Designing a minibinder for a DOMON-like domain-containing protein

The target is a DOMON-like domain-containing protein from a Rhodocyclaceae bacterium, possibly one domain of it: MTPDAPLLLVAHPGNPPIAVERITVAVSAPGGAVRLHYRIRCGDDALHVPGRAAAGFADGLWRHTCFEAFFAPVGASAYREFNFSADGRWAGYCFANWRQRSGDLRGFPAPRLSVGWLDRALEVDVVLPAALLGDAERFDVGLSAVVEGRDRALGYWALSHAPGPPDFHRRAGFCYRLGRDPGGEAR

The starting binder has 67 residues: DFDEGEAFPVKLKSGKRALFVINNNDIDGVVSILRRYSKKDRKEIIKELSKKLSKKIIKKLKKRLGV

Predicted starting complex, target first:
Amino acid sequence: MTPDAPLLLVAHPGNPPIAVERITVAVSAPGGAVRLHYRIRCGDDALHVPGRAAAGFADGLWRHTCFEAFFAPVGASAYREFNFSADGRWAGYCFANWRQRSGDLRGFPAPRLSVGWLDRALEVDVVLPAALLGDAERFDVGLSAVVEGRDRALGYWALSHAPGPPDFHRRAGFCYRLGRDPGGEAR
Amino acid sequence: DFDEGEAFPVKLKSGKRALFVINNNDIDGVVSILRRYSKKDRKEIIKELSKKLSKKIIKKLKKRLGV
Repeated sequence: MTPDAPLLLVAHPGNPPIAVERITVAVSAPGGAVRLHYRIRCGDDALHVPGRAAAGFADGLWRHTCFEAFFAPVGASAYREFNFSADGRWAGYCFANWRQRSGDLRGFPAPRLSVGWLDRALEVDVVLPAALLGDAERFDVGLSAVVEGRDRALGYWALSHAPGPPDFHRRAGFCYRLGRDPGGEAR
Repeated sequence: DFDEGEAFPVKLKSGKRALFVINNNDIDGVVSILRRYSKKDRKEIIKELSKKLSKKIIKKLKKRLGV
């Protein structure tokens, strides 16, 4: 009962015409960790593909294709943002309130991250170890992606959008409720 | 002994390209992605991964993927 059906991300109405057919995210919480699997299906040559692989923590990943997840403990204004790039880098940030950055997670255990490009699909599989998520057992979760088309235009995809420009940090957009099973996966 | 992830660009005979990042011997992530590929492409990708990954890890991948 841990794995749910993949969640569908919705294109922002203001997006440029990028030939993305579907973006989904599967979410599960084994042993207090959180696993995310993003998949983009797209037309032939629709996306800008990174020319090189990279690894490690990096800022500014949203300037190119970037997979994102936001975790806010239920009832809290604070939240954490995670970014995963198509070339294999990651970032994690802490916020006290809407876009009020209070720190980063550079010194924490890195997520497990696997990226695969093949044919008309880009897939990213991530495991966030429990330490990256703090002590909370229940989260309001936001899920989103920035997609860079072949012409370098950026499209924005999320579980939901408010009117106006894209804002992945908007708290109302953290509309997926996730519970972690504390200690259950350890036995 | 590698604390950060390793990145593996892979070019297949067909001209297709794949990129893999594998942190902390994350066999499960790699298996999850590779299962969506053809058996031919899996074999080629695993061959390229074996150039840098240990024999123990490659044996586990082959067992999980049936290749």

Every structure and binding outcome here is predicted by computation, and none is measured.

Variant 1. G5L+L19N+V21I is predicted to improve binding. On the binder's first strand, L5 reaches target A55 and G88, where glycine only brushed A55. On the second, N19 trades a contact with target A53 for hydrogen bonds to the backbone of G51 and W117. I21 shifts from target G88 to A53, D87 and V115, pairing backbone to backbone with V115. Fuller packing and strand pairing probably help, though we cannot credit any one mutation. This becomes the parent sequence.

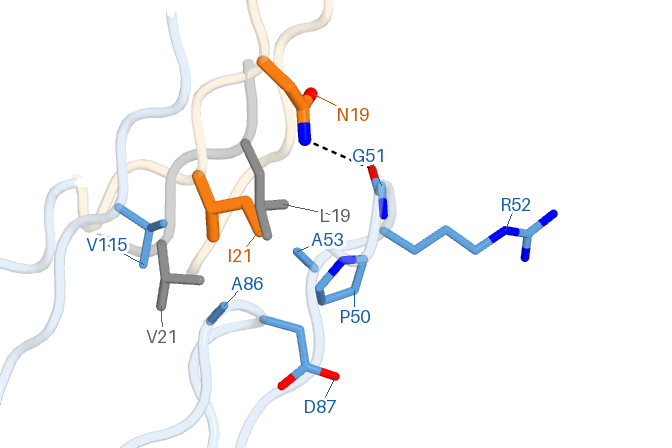
V21I and L19N near target G51, A53, D87 and V115, with old side chains in gray, new ones in orange and target residues in blue. Dashes in these pictures mark polar contacts in a single prediction; the text counts only contacts that most of the models share.

Variant 2. A7R+A18R is far less likely to bind, by the model. In the parent sequence, binder A7 grazes target A53, and A18 rests against target L118. With both arginines, the binder cannot be placed reliably. Either long, charged side chain could be too much for an alanine's space.

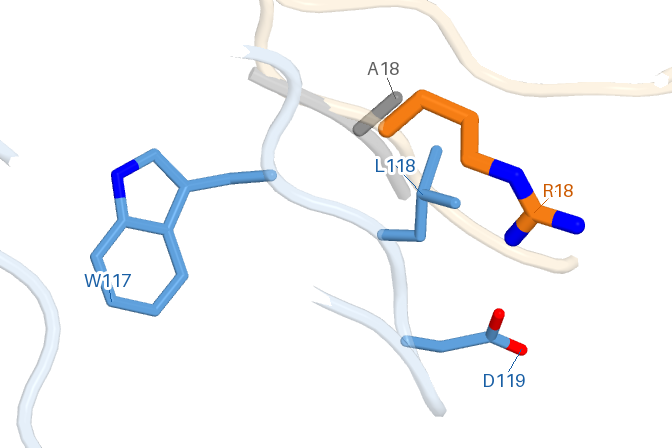
A18R beside target W117, L118 and D119.

Variant 3. R36Y leaves the score about level. On the binder's first helix, R36 forms a salt bridge with target E123 but also lies against the positive R39. Tyrosine gives up both and leans on target H37 and E123. The lost attraction and relieved repulsion may roughly cancel. We keep the parent sequence.

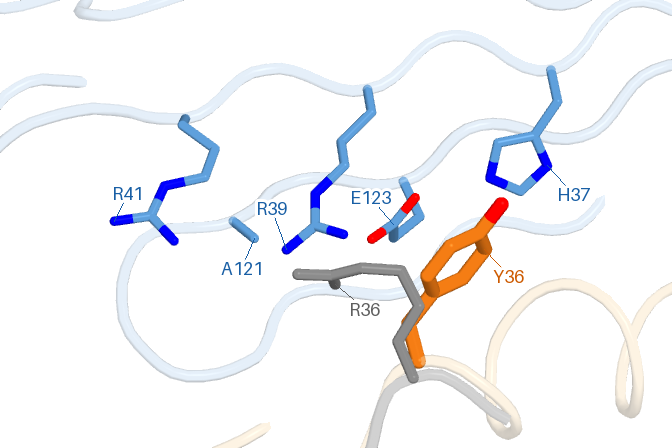
R36Y among target H37, R39 and E123.

Variant 4. A18R alone is predicted to impair binding severely. The binder's alanine fits against target L118, whereas arginine yields no dependable complex. This mutation is therefore enough to account for variant 2. The spot seems to suit a small, nonpolar side chain, even with the acidic target D119 nearby.

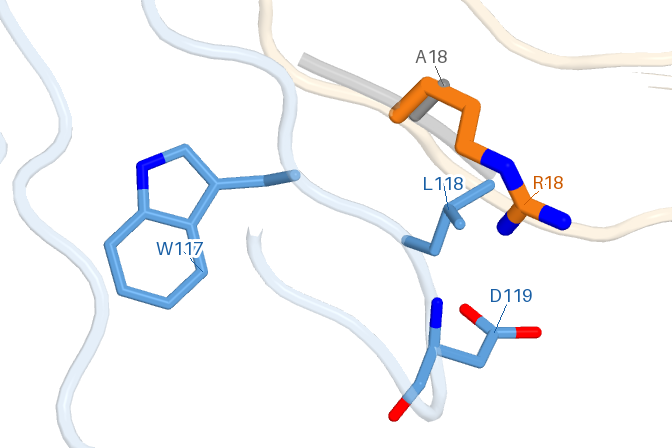
A18R with target residues W117 to D119.

Variant 5. L5V+A7Q+I33S is far inferior by the score. The model finds no settled arrangement, so we can only consider what the old residues did. Binder L5 covers target A55 and G88, A7 skims A53, and I33 lies across S114, V115 and D125. Shrinking two hydrophobic side chains plausibly costs packing, but the three effects cannot be separated.

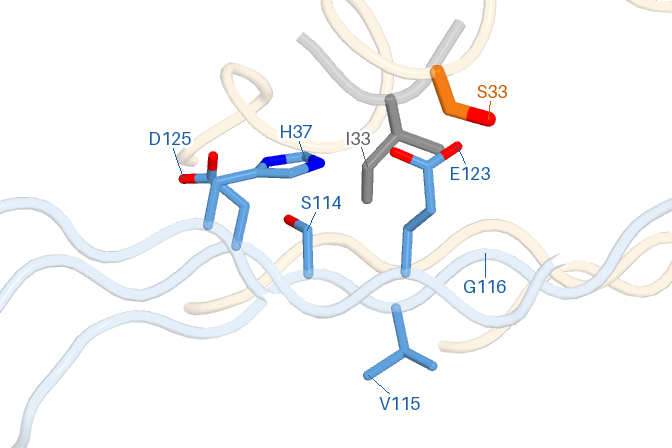
I33S, laid onto the parent sequence's pose, near target S114, V115 and D125.

Variant 6. With D28H+R36L+Y37L, the binder is much less likely to bind, by the model, and its position becomes uncertain. Binder D28 had little contact with target R35, but R36 bridged to target E123 and Y37 lay against L118. Since variant 3 tolerated losing that bridge, its loss alone is an unlikely explanation. Losing the aromatic ring at 37 may matter.

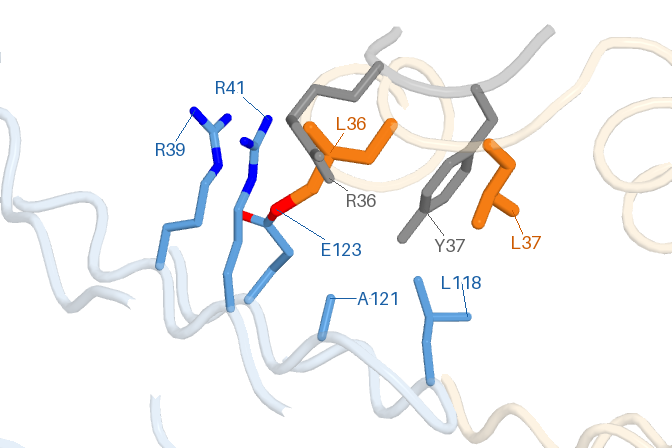
R36L and Y37L near target R39, L118 and E123.

Variant 7. G29Y brings a large predicted impairment of binding. This glycine in the binder's first helix lightly touches target R35, S114 and D125, and with tyrosine no trustworthy complex emerges. The helix probably passes too close to the target here to admit a ring.

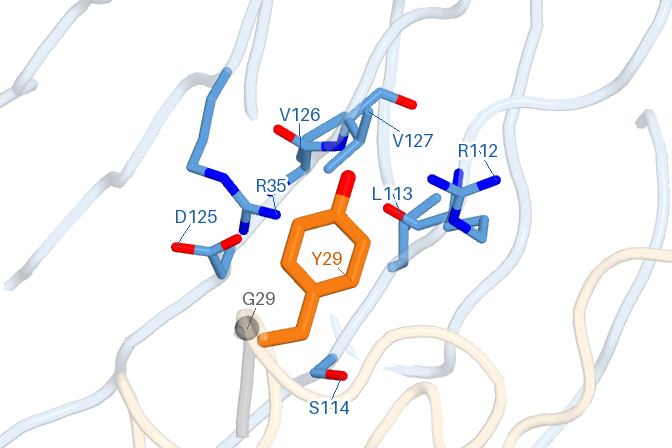
G29Y, laid onto the parent sequence's pose, near target R35, S114 and D125.

Variant 8. K16R is predicted to improve binding greatly. On the binder's second strand, the parent sequence's lysine only skims target L118 and D119, while arginine forms a salt bridge with D119. The charge is the same, so the gain likely comes from the reach and hydrogen-bonding geometry of the guanidinium group. Binder N19 also gains a hydrogen bond to the backbone of target P50, although binder D41 now sits near the similarly negative D119. We carry R16 forward.

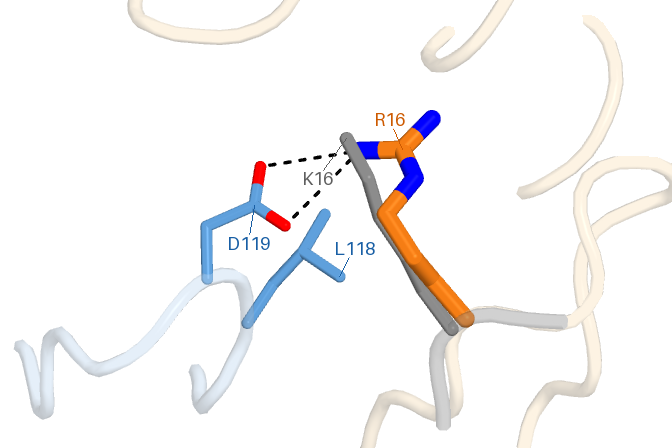
K16R next to target L118 and D119.

Variant 9. By the score, L12M+N19S+G29A is far inferior. Binder M12 loosens the contact leucine made with target L118. S19 keeps the backbone pairing with target W117 but loses the bond to P50. A29 presses on target D125, and binder S32 loses its hydrogen bond to that residue. Crowding at 29 would fit variant 7, but any of the three could contribute.

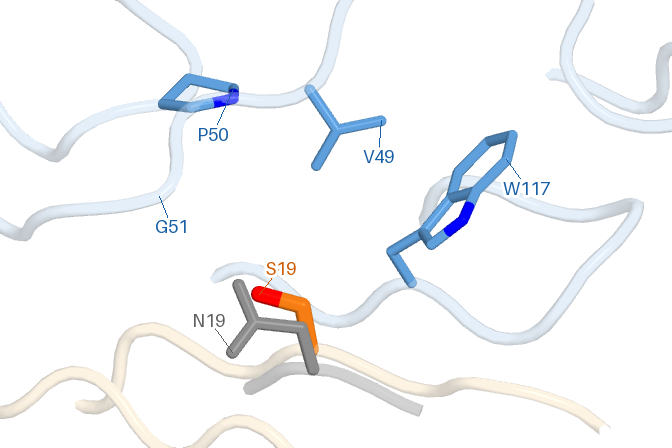
N19S near target P50, G51 and W117.

Variant 10. N23L makes the design far less likely to bind, by the model. In the binder's second strand, N23 sits against target R112 and has a backbone hydrogen bond with S114. Leucine keeps neither, only grazing target G88 and L113, and binder L5 slips off G88 too. A compact polar residue appears to seat this end of the strand better.

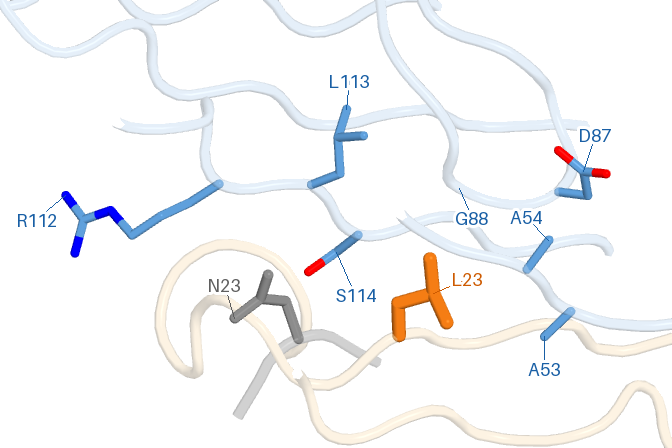
N23L near target G88, R112, L113 and S114.

Variant 11. A7F+R16F+R36H is predicted to impair binding heavily. Binder F7 spreads over target G51, R52 and A53, which alanine hardly reached, and H36 replaces the salt bridge to target E123 with hydrogen bonds to R39 and E123. F16, however, cannot form a salt bridge with target D119. Given variant 8, that loss is the leading suspect, and the added contacts do not rescue the design.

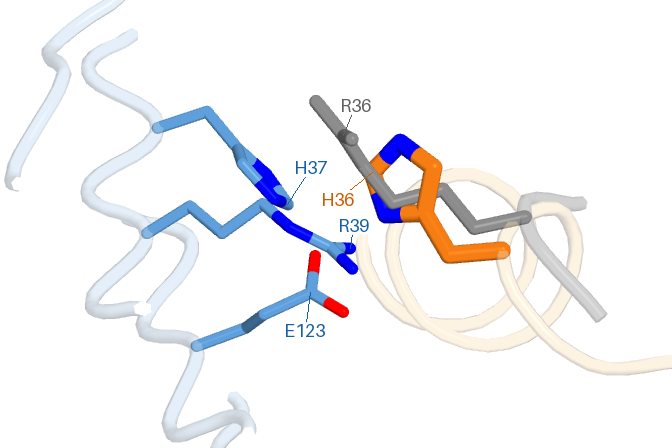
R36H among target H37, R39 and E123.

Variant 12. R16K+D28N proves far inferior by the score. Binder K16 rests on target L118 and gives up the salt bridge to D119, while N28, like the aspartate, scarcely meets target R35. This reads as variant 8 in reverse, although a contribution from D28N remains possible.

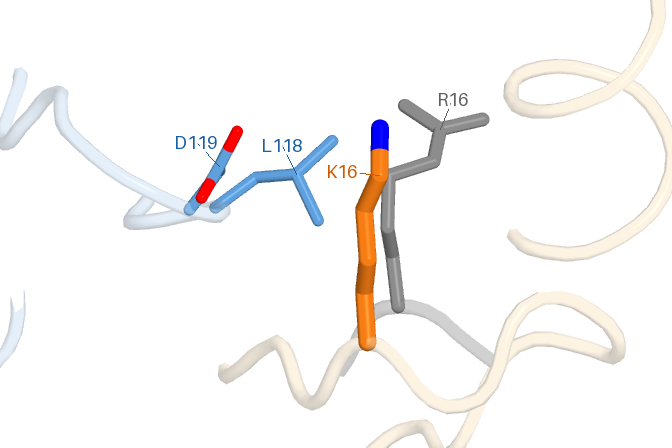
R16K beside target L118 and D119.

Variant 13. F20M+D28L+R36T is less likely to bind, by the model. Binder M20 still covers target G116, L28 stays marginal to R35, and T36 holds E123 by a hydrogen bond instead of a salt bridge. The larger losses are indirect: binder L12 leaves target L118, and N23 leaves R112 and S114. We cannot tell which mutation causes them.

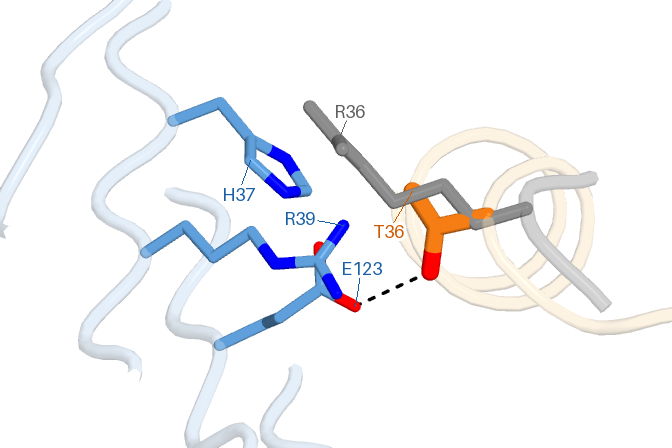
R36T near target H37, R39 and E123.

Variant 14. F20E is predicted to impair binding sharply. The binder's phenylalanine lies over target G116, where the absence of a side chain leaves a flat patch of strand. With glutamate, the model cannot dock the binder with any certainty. Putting a charge on that patch, in place of a nonpolar cover, is probably costly.

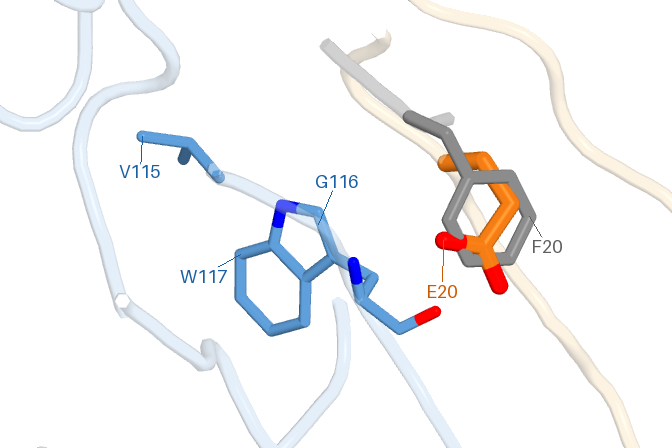
F20E near target V115, G116 and W117.

Variant 15. R17K+S32N is superior by the score. Binder K17 touches target W117 and L118 as lightly as arginine did. On the first helix, S32 made hydrogen bonds to target H37 and D125, whereas N32 keeps only the D125 partner and also nestles against it. That closer fit may help, but the contacts do not clearly explain the gain. Both mutations enter the parent sequence.

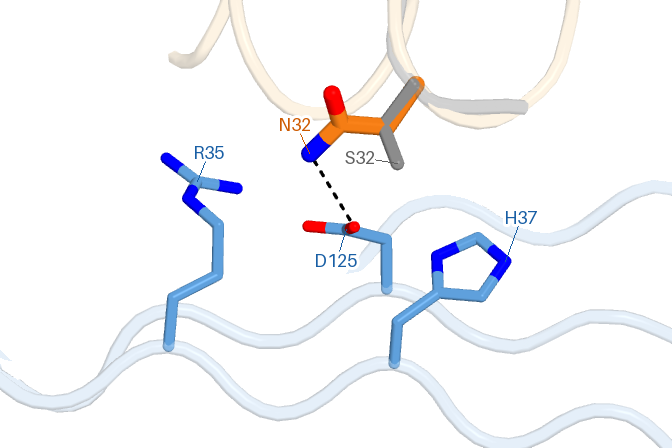
S32N near target R35, H37 and D125.

Variant 16. For F20Y+N23R+I46V, the model makes binding far less likely. Binder Y20 still covers target G116, and position 46, on the second helix, has no lasting target contact either way. R23 loses asparagine's hold on target R112 and S114 and brings a positive charge near R112. Together with variant 10, this points to position 23, without isolating it.

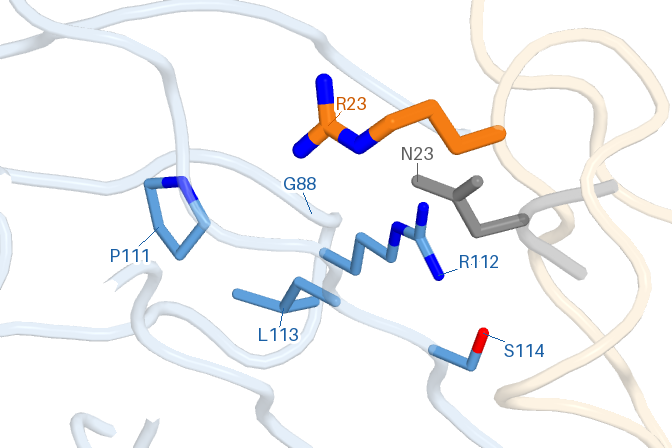
N23R near target P111, R112, L113 and S114.

Variant 17. L5F+E6Y is predicted to impair binding. Binder F5 keeps the contact with target A55 but loses G88, and Y6, like glutamate, only brushes target A53. Leucine may follow this surface better than a rigid ring, though E6Y could share the responsibility.

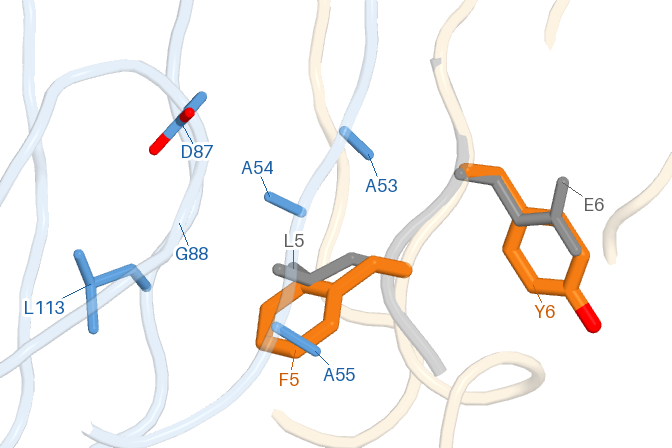
L5F and E6Y near target A53, A55 and G88.

Variant 18. N19H+I21H+I22D is far inferior by the score. Binder H19 and H21 keep their backbone pairing with target W117 and V115, but lose the contacts with P50 and D87. H21 gains a hydrogen bond to the backbone of target A54, and D22 gains one to S114, which isoleucine hardly touched. Yet the binder shifts, pulling L5 off target A55 and G88, and L12 off L118. The new polar bonds apparently cannot repay the lost packing.

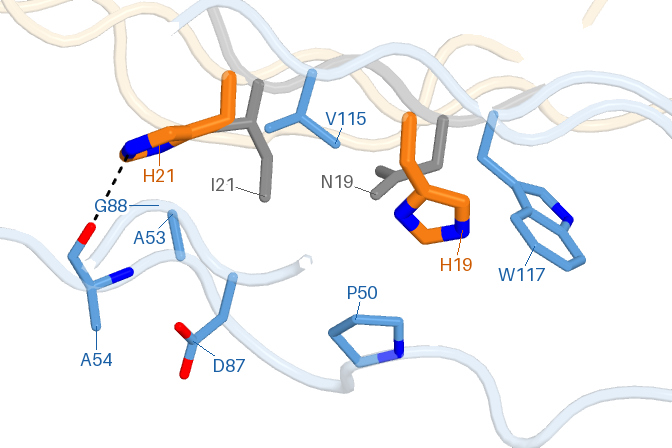
I21H and N19H near target P50, A54, D87, V115 and W117.

The best design is variant 15, which carries G5L+K16R+R17K+L19N+V21I+S32N. Its interface is modelled with confidence, and it is far more likely to bind than the starting design, by the model.

Its sequence is: DFDELEAFPVKLKSGRKANFIINNNDIDGVVNILRRYSKKDRKEIIKELSKKLSKKIIKKLKKRLGV

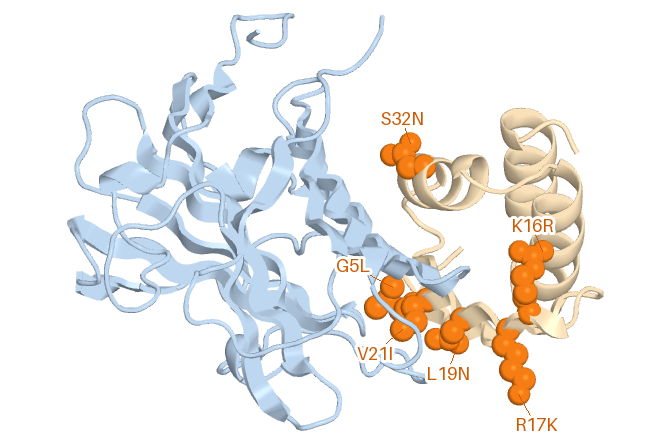
The final complex, with the target in pale blue, the binder in pale orange and side chains that differ from the start as orange spheres.

So what does this target want? The predictions favor a binder strand that pairs with target V115 and W117 through positions 21 and 19. Along that strand, single mutations support arginine at 16 for target D119, a small residue at 18 against L118, a nonpolar cover at 20 over G116, and asparagine at 23 by R112 and S114.

With less certainty, because they were only changed in combination, the predictions favor binder N19 for the backbone of target P50, and binder N32 for D125. The same goes for the hydrophobic contacts: binder L5 on target A55 and G88, I21 on A53 and D87, I33 on S114 and V115, and both L12 and Y37 on L118. Binder position 36 accepts either arginine or tyrosine beside target E123.

The predictions argue against bulk at binder positions 18 and 29, an acid at 20, leucine at 23, and new contacts gained at the expense of the R16 salt bridge or the surrounding packing.